The target is a TetR-like C-terminal domain-containing protein from Pseudomonas.

Target sequence: MPSTKVTEVGGDRRVLLDVSAWLFSATERHAALTTSFFSGPGQSVILAHLENILIIQVREHYRKQGLYQVEHKRGEAAVRCFVGALIGLWLWWVRHDYPNSAQEMTETFDSLMNNGTWPPANNARQ

Starting binder sequence: LRERLRRLQRRFRRLRRRKPPDELSPLIELLIEFLERLVDERASGGGSDAGRVSEASVRFLFAFVEDMVDEEEAAA

Modelled complex:
Amino acid sequence: MPSTKVTEVGGDRRVLLDVSAWLFSATERHAALTTSFFSGPGQSVILAHLENILIIQVREHYRKQGLYQVEHKRGEAAVRCFVGALIGLWLWWVRHDYPNSAQEMTETFDSLMNNGTWPPANNARQ
Amino acid sequence: LRERLRRLQRRFRRLRRRKPPDELSPLIELLIEFLERLVDERASGGGSDAGRVSEASVRFLFAFVEDMVDEEEAAA
């Protein structure tokens, strides 16, 4: 039986992209507060909790889609890679004083998650 | 901060009554719970310095969560 998971995964991936779009757009709207947050004490505590909250959300999304199994280390690795990449890209963007728009950041993150982080061979994508 | 938290909690409860929960509802719930802990920690600020969180950090998180609730209300 052919699976319909490709179509469902594509549509369900939109939920995870909505989370990333929210993070980047909210940051752009509140750039002064975000800058003050990174300049102040306690940022590591907040960031650790935000990371944990995002992991919980993304893990639950993967479970609902059938992409995560309790005994499958790949599922947990995928969840943590997704969240880690999101947080890492976000921190870079904030630290470099927002060199791209929130929309560009969302599109970049989406592309990296769909196509991988390694640059394509020069003859394939460039 | 406590009154802002109570208003946010009421807004989210009313939103949940108006429409069924979507995939972002659990994220908002977790973030509101975290905000509650941060507000409680600042109010009780008695001797624990290691986990103390600046006002800017709390306001940062409030703004982000309020934006998420705003987006959900606009979609309703």

All structures and binding outcomes here are computed predictions rather than measurements.

The first variant combines L24E and F60W. Binder L24, in a loop, grazes target V19 and Q57, while F60, in helix 3, rests against target T34, F37 and W90. With these substitutions, engagement with the target will likely be enhanced, and the variant becomes the template. E24 only brushes target K64, but W60 keeps the phenylalanine's partners, adds L33 and I46, and hydrogen-bonds to T34. Binder S25 and P26 also pick up target Q57. The larger ring with its NH donor is a plausible cause, though neither substitution is isolated.

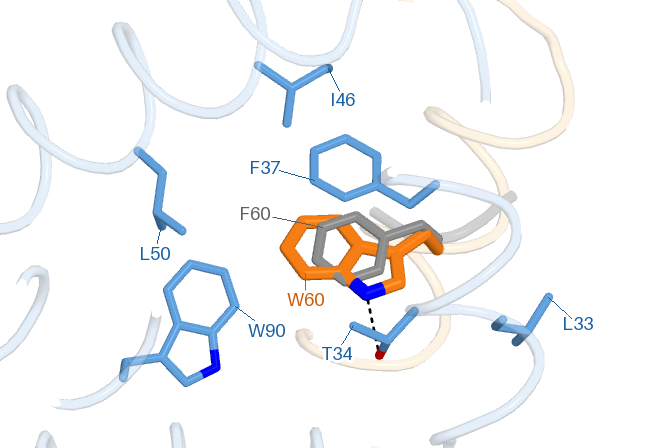
F60W among target L33, T34, F37, I46, L50 and W90, with the old side chain gray, the new one orange and target residues blue. Only one of the repeated predictions is pictured each time, with dashes for its possible hydrogen bonds; the text counts only contacts that most of the models share.

Next come E24W and W60V, replacing the glutamate near target K64 and the tryptophan against T34, F37 and W90. The pair likely disfavors complex formation strongly. The binder shifts, and although W24 finds target D18 and W22, V60 retains only L33. A small, branched side chain probably leaves the aromatic site unfilled.

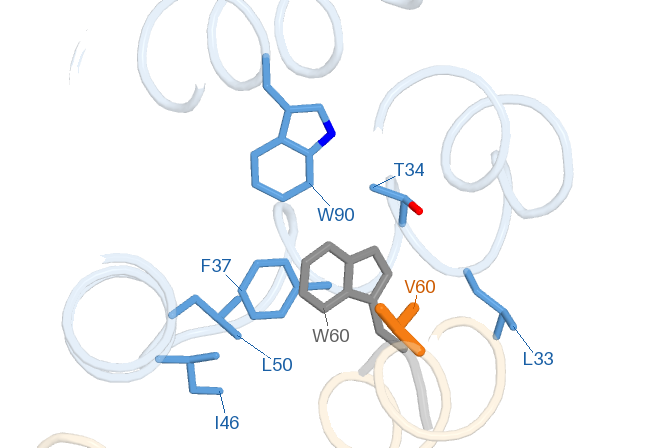
W60V with target L33, T34, F37, I46, L50 and W90.

P20K changes a binder loop proline that has no stable contact with the target. According to the prediction, it makes the binder no better or worse at holding on. The lysine finds no lasting partner either.

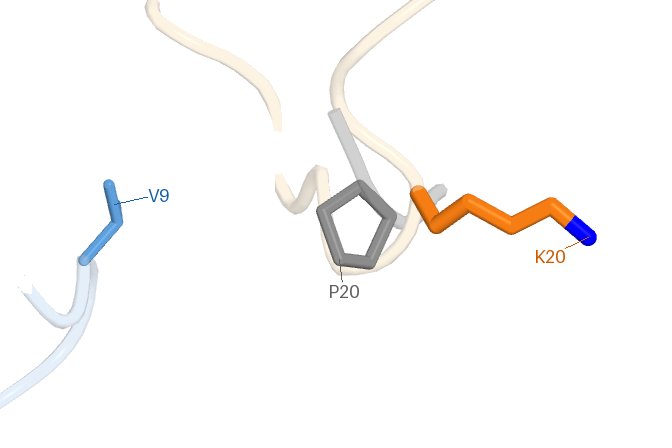
P20K with target V9.

E23N and L31F alter a loop glutamate skimming target K64 and a helix 2 leucine lying against target W22 and I53. If they go ahead, the template is expected to remain the better binder. N23 reaches target V15 and hydrogen-bonds to Q57 and K64, and F31 adds target L50. However, the binder moves, and its S25 and P26 lose target Q57. The bulkier ring may wedge the surfaces apart, or the lost charge may matter.

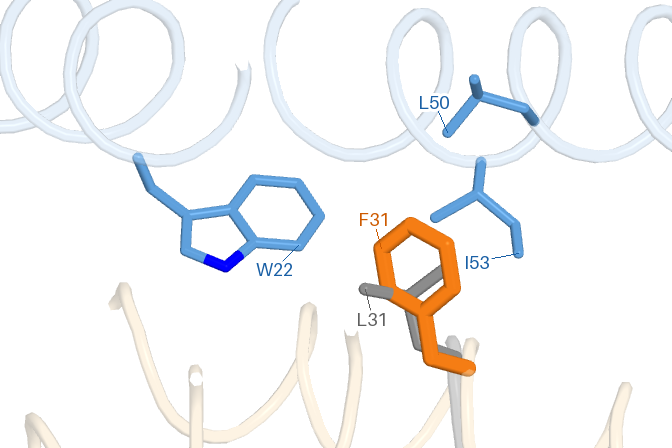
L31F with target W22, L50 and I53.

R16K, in helix 1, and P20Y, in the following loop, replace binder residues with no persistent target contact. In this variant, the predicted association is about as strong as in the template. Both new residues stay unengaged. Binder W60 gains target L50, while S25 and P26 let go of target Q57, with little net effect.

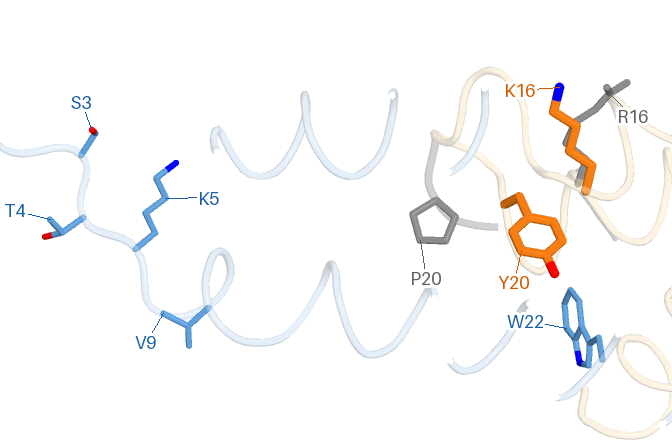
R16K and P20Y with target S3, T4, K5, V9 and W22.

F34L and M68F exchange a helix 2 ring that covers target I46, H49 and I53, and a helix 3 methionine beside target W22. If the binder takes on both, its engagement will likely be preserved. L34 keeps H49 and I53 but loses I46, and F68 still meets W22. Either position may accept other hydrophobic side chains, although a gain could be masking a loss.

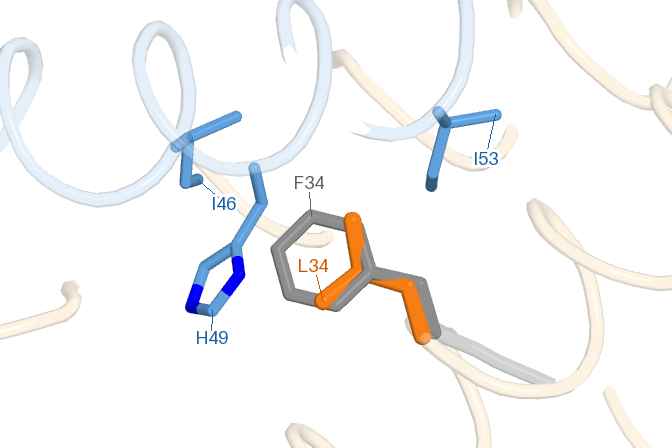
F34L with target I46, H49 and I53.

K19M and E24Q both fall in the binder loop, where K19 has no regular partner and E24 lightly touches target K64. They likely leave complex formation unaffected. M19 stays free and Q24 remains marginal, suggesting that neither charge is essential.

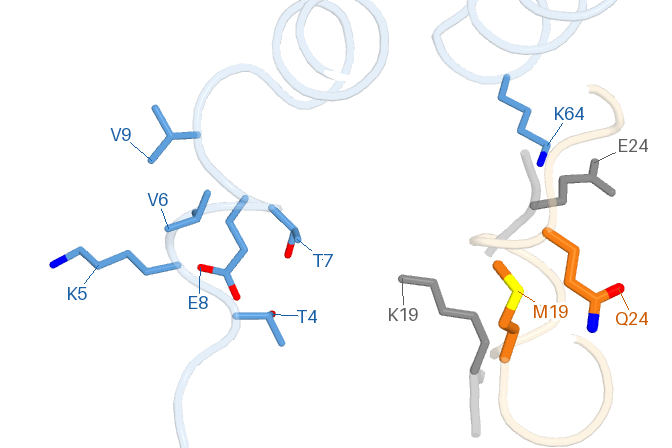
E24Q and K19M with target residues T4 through V9 and K64.

L27Q replaces a helix 2 leucine that leans on target Q57 and hydrogen-bonds to it through the backbone. The prediction is that it makes the binder worse at holding the target. Q27 bonds to Q57 and touches I53, but the binder repositions, separating its S25 and P26 from target Q57 and its L31 from target W22. A polar amide probably suits these largely hydrophobic surroundings poorly.

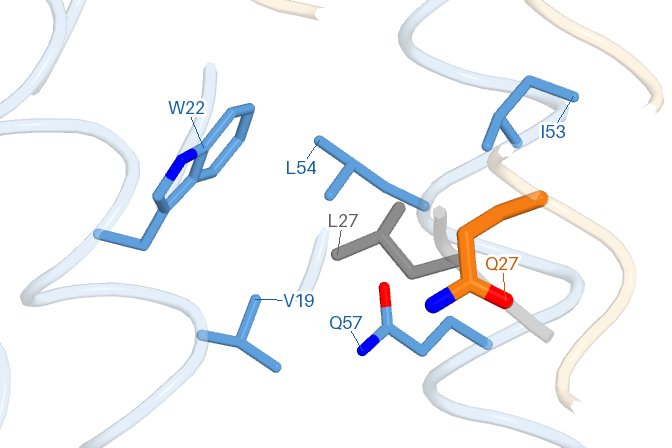
L27Q with target V19, W22, I53, L54 and Q57.

L27F puts a ring in place of the same leucine beside target Q57. With this substitution, the template is expected to be roughly matched as a binder. F27 spreads over target V19, W22, I53, L54 and Q57, but the backbone hydrogen bond disappears and binder P26 loses Q57. Extra packing may just offset those losses. Together with the glutamine result, this suggests a preference for nonpolar side chains here.

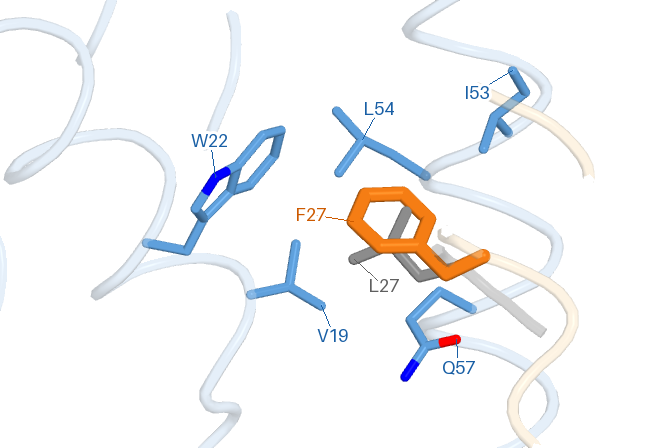
L27F with target V19, W22, I53, L54 and Q57.

K19Q returns to the binder's unpartnered loop lysine. The modelled association is essentially as strong as the template's. Glutamine, like methionine before it, makes no lasting contact, so this position appears to contribute little.

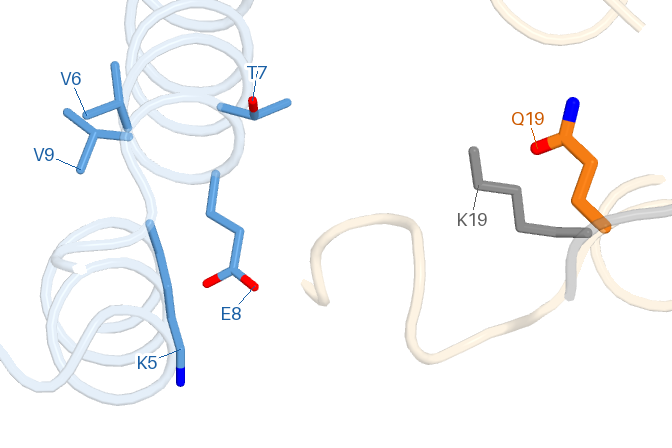
K19Q with target K5, V6, T7, E8 and V9.

E23L removes the binder glutamate at the fringe of target K64. If the binder adopts it, engagement will likely be impaired. L23 settles against target V15 and V19, while binder S25 loses its hydrogen bond to target Q57. That bond has been lost before without penalty, so the contacts explain little. Both replacements at position 23 remove a negative charge, which may help through longer-range attraction.

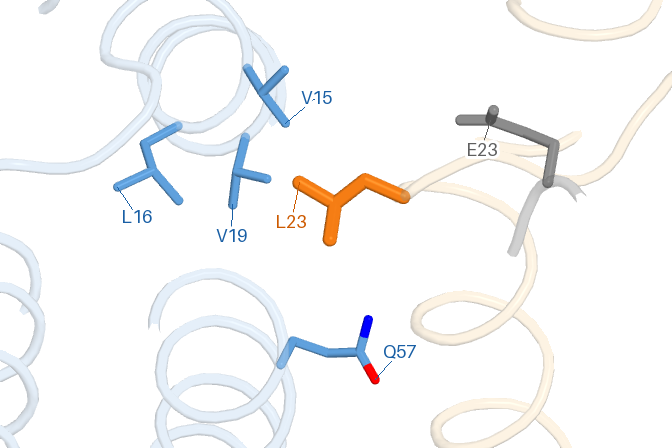
E23L with target V15, L16, V19 and Q57, the old binder overlaid on the new pose.

E24R and W60L reverse the binder's charge near target K64 and replace the indole bonded to target T34. Together they likely disfavor complex formation. R24 remains peripheral, while L60 holds L33, T34 and F37 but gives up I46, W90 and the hydrogen bond. As with valine, incomplete filling is a reasonable explanation, though arginine near a lysine could also hurt.

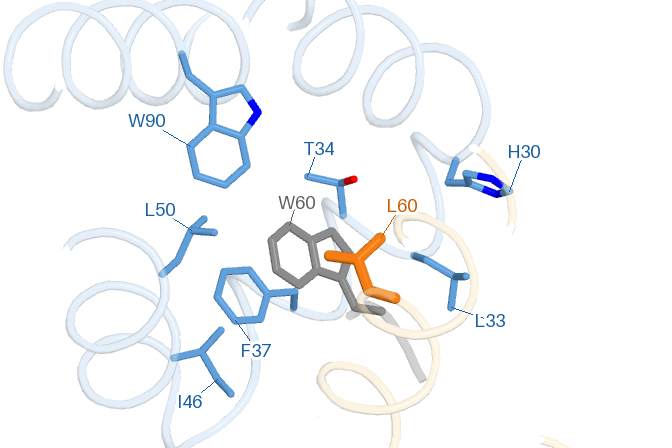
W60L with target H30, L33, T34, F37, I46, L50 and W90.

S25G takes away the binder loop serine that hydrogen-bonds to target Q57. According to the prediction, the binder becomes worse at holding the target. Glycine makes no stable contact, binder P26 leaves target Q57, and binder L31 and F64 lose interactions with target W22. Beyond removing a bond, glycine may loosen the approach to helix 2.

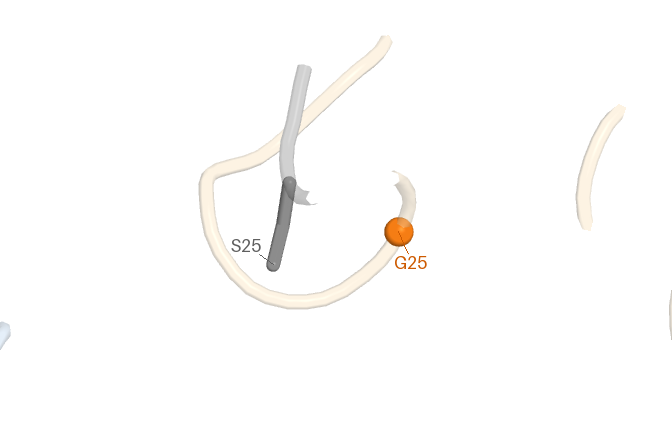
S25G, with the old binder overlaid on the new pose and no target residue near enough to draw.

S57Q and F64M both lie in helix 3. Binder S57 touches target F37, while F64 lies over target W22, A26 and T27, with a backbone hydrogen bond to W22. With this pair, the template is predicted to be outperformed by a wide margin, and the variant takes its place. Binder Q57 hydrogen-bonds to the backbone of target F37, G40 and G42, and M64 keeps the ring's interactions while adding target L23. Binder E24 also forms a backbone hydrogen bond to target K64. Glutamine plausibly has the reach to satisfy exposed backbone groups, and flexible methionine may fit more closely, but their contributions cannot be separated.

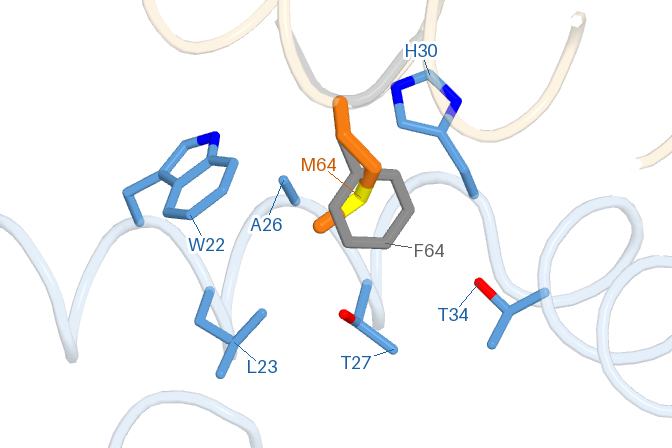
F64M with target W22, L23, A26, T27, H30 and T34.

L27H and W60Y change the binder leucine at target Q57 and the tryptophan against target L33, T34, F37 and W90. In this variant, the predicted association is far weaker than in the new template. H27 still touches Q57 but lacks the backbone bond, and Y60 loses W90 and the bond to T34. Binder E24 and S25 lose their hydrogen bonds too. Polarity at 27 and a smaller ring at 60 may both contribute.

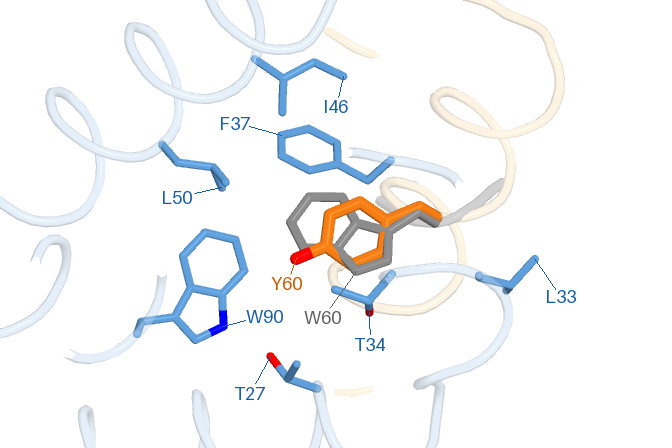
W60Y with target T27, L33, T34, F37, I46, L50 and W90.

A56G and Q57R replace a helix 3 alanine without a steady partner and the glutamine bonded to target F37, G40 and G42. If the binder takes these on, engagement will likely be impaired. G56 stays out of contact. R57 keeps the bonds to F37 and G40 and reaches Q43 and I46, but loses the bond to G42. Arginine only donates hydrogen bonds, whereas glutamine can also accept them, and glycine may destabilize the helix.

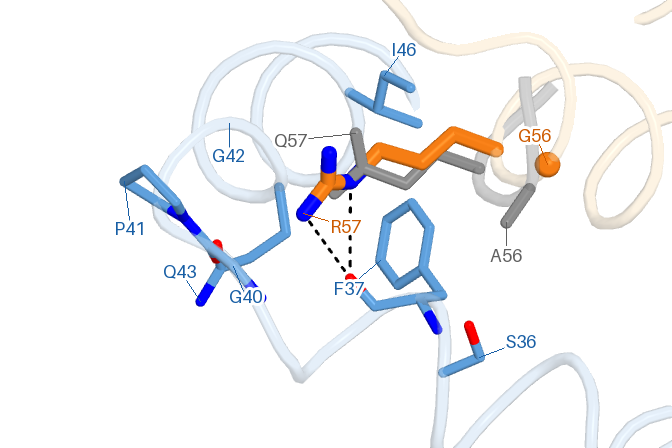
Q57R and A56G with target S36, F37, G40, P41, G42, Q43 and I46.

A50L enlarges a binder loop alanine that just reaches target V45. It likely favors complex formation, and the variant becomes the template. L50 lies against target H49, and binder Q57 gains target I46. The longer nonpolar side chain probably buries more surface at the edge of the interface.

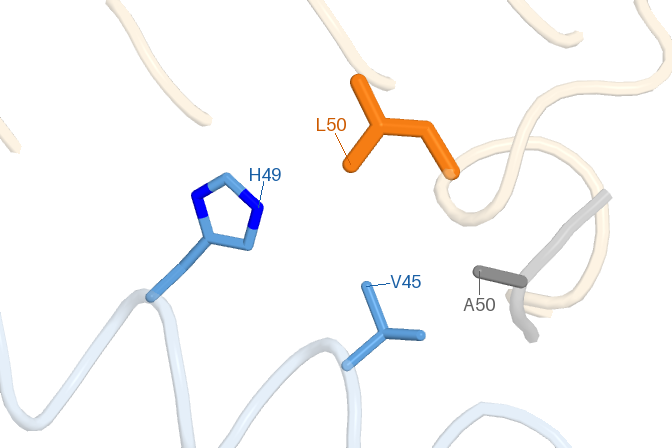
A50L with target V45 and H49, the old binder overlaid on the new pose.

This is the best design overall. It carries L24E, A50L, S57Q, F60W and F64M, has a confidently modelled interface, and is predicted to bind far better than the starting binder.

Final binder sequence: LRERLRRLQRRFRRLRRRKPPDEESPLIELLIEFLERLVDERASGGGSDLGRVSEAQVRWLFAMVEDMVDEEEAAA

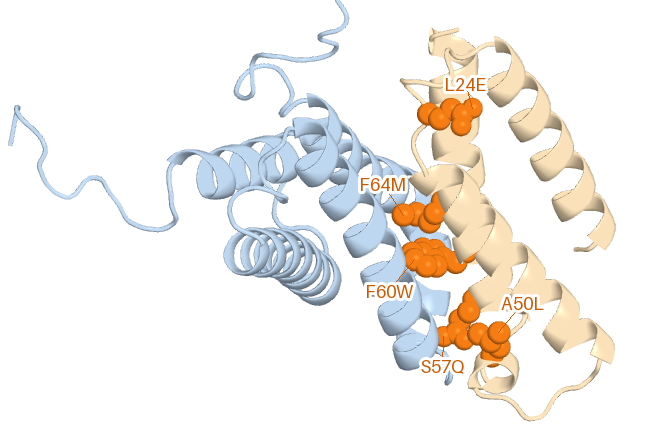
The final complex, with the target pale blue, the binder pale orange and side chains that differ from the start as orange spheres.

Against this target, the predictions favor a hydrophobic core of contacts bordered by well-placed hydrogen bonds. On binder helix 3, they favor tryptophan at 60 against target L33, T34, F37 and W90, along with the pairing of glutamine at 57, for the backbone around target G40, and methionine at 64, over target W22 to T27. Binder D67 and E71 form modelled salt bridges to target R29, though neither is varied.

On helix 2, nonpolar residues at 27, 30, 31 and 34 cover target W22 and the helix running from I46 to Q57, with phenylalanine tolerated at 27. In the binder loops, the predictions favor leucine at 50 against target H49 and retaining E23 and S25, while positions 19 and 20 offer little leverage.

Predicted binding falls with leucine at 23, glycine at 25 or glutamine at 27. It also falls in the paired variants carrying smaller residues at 60, asparagine at 23 with phenylalanine at 31, or glycine at 56 with arginine at 57. Those are best avoided, although the blame within each pair remains uncertain.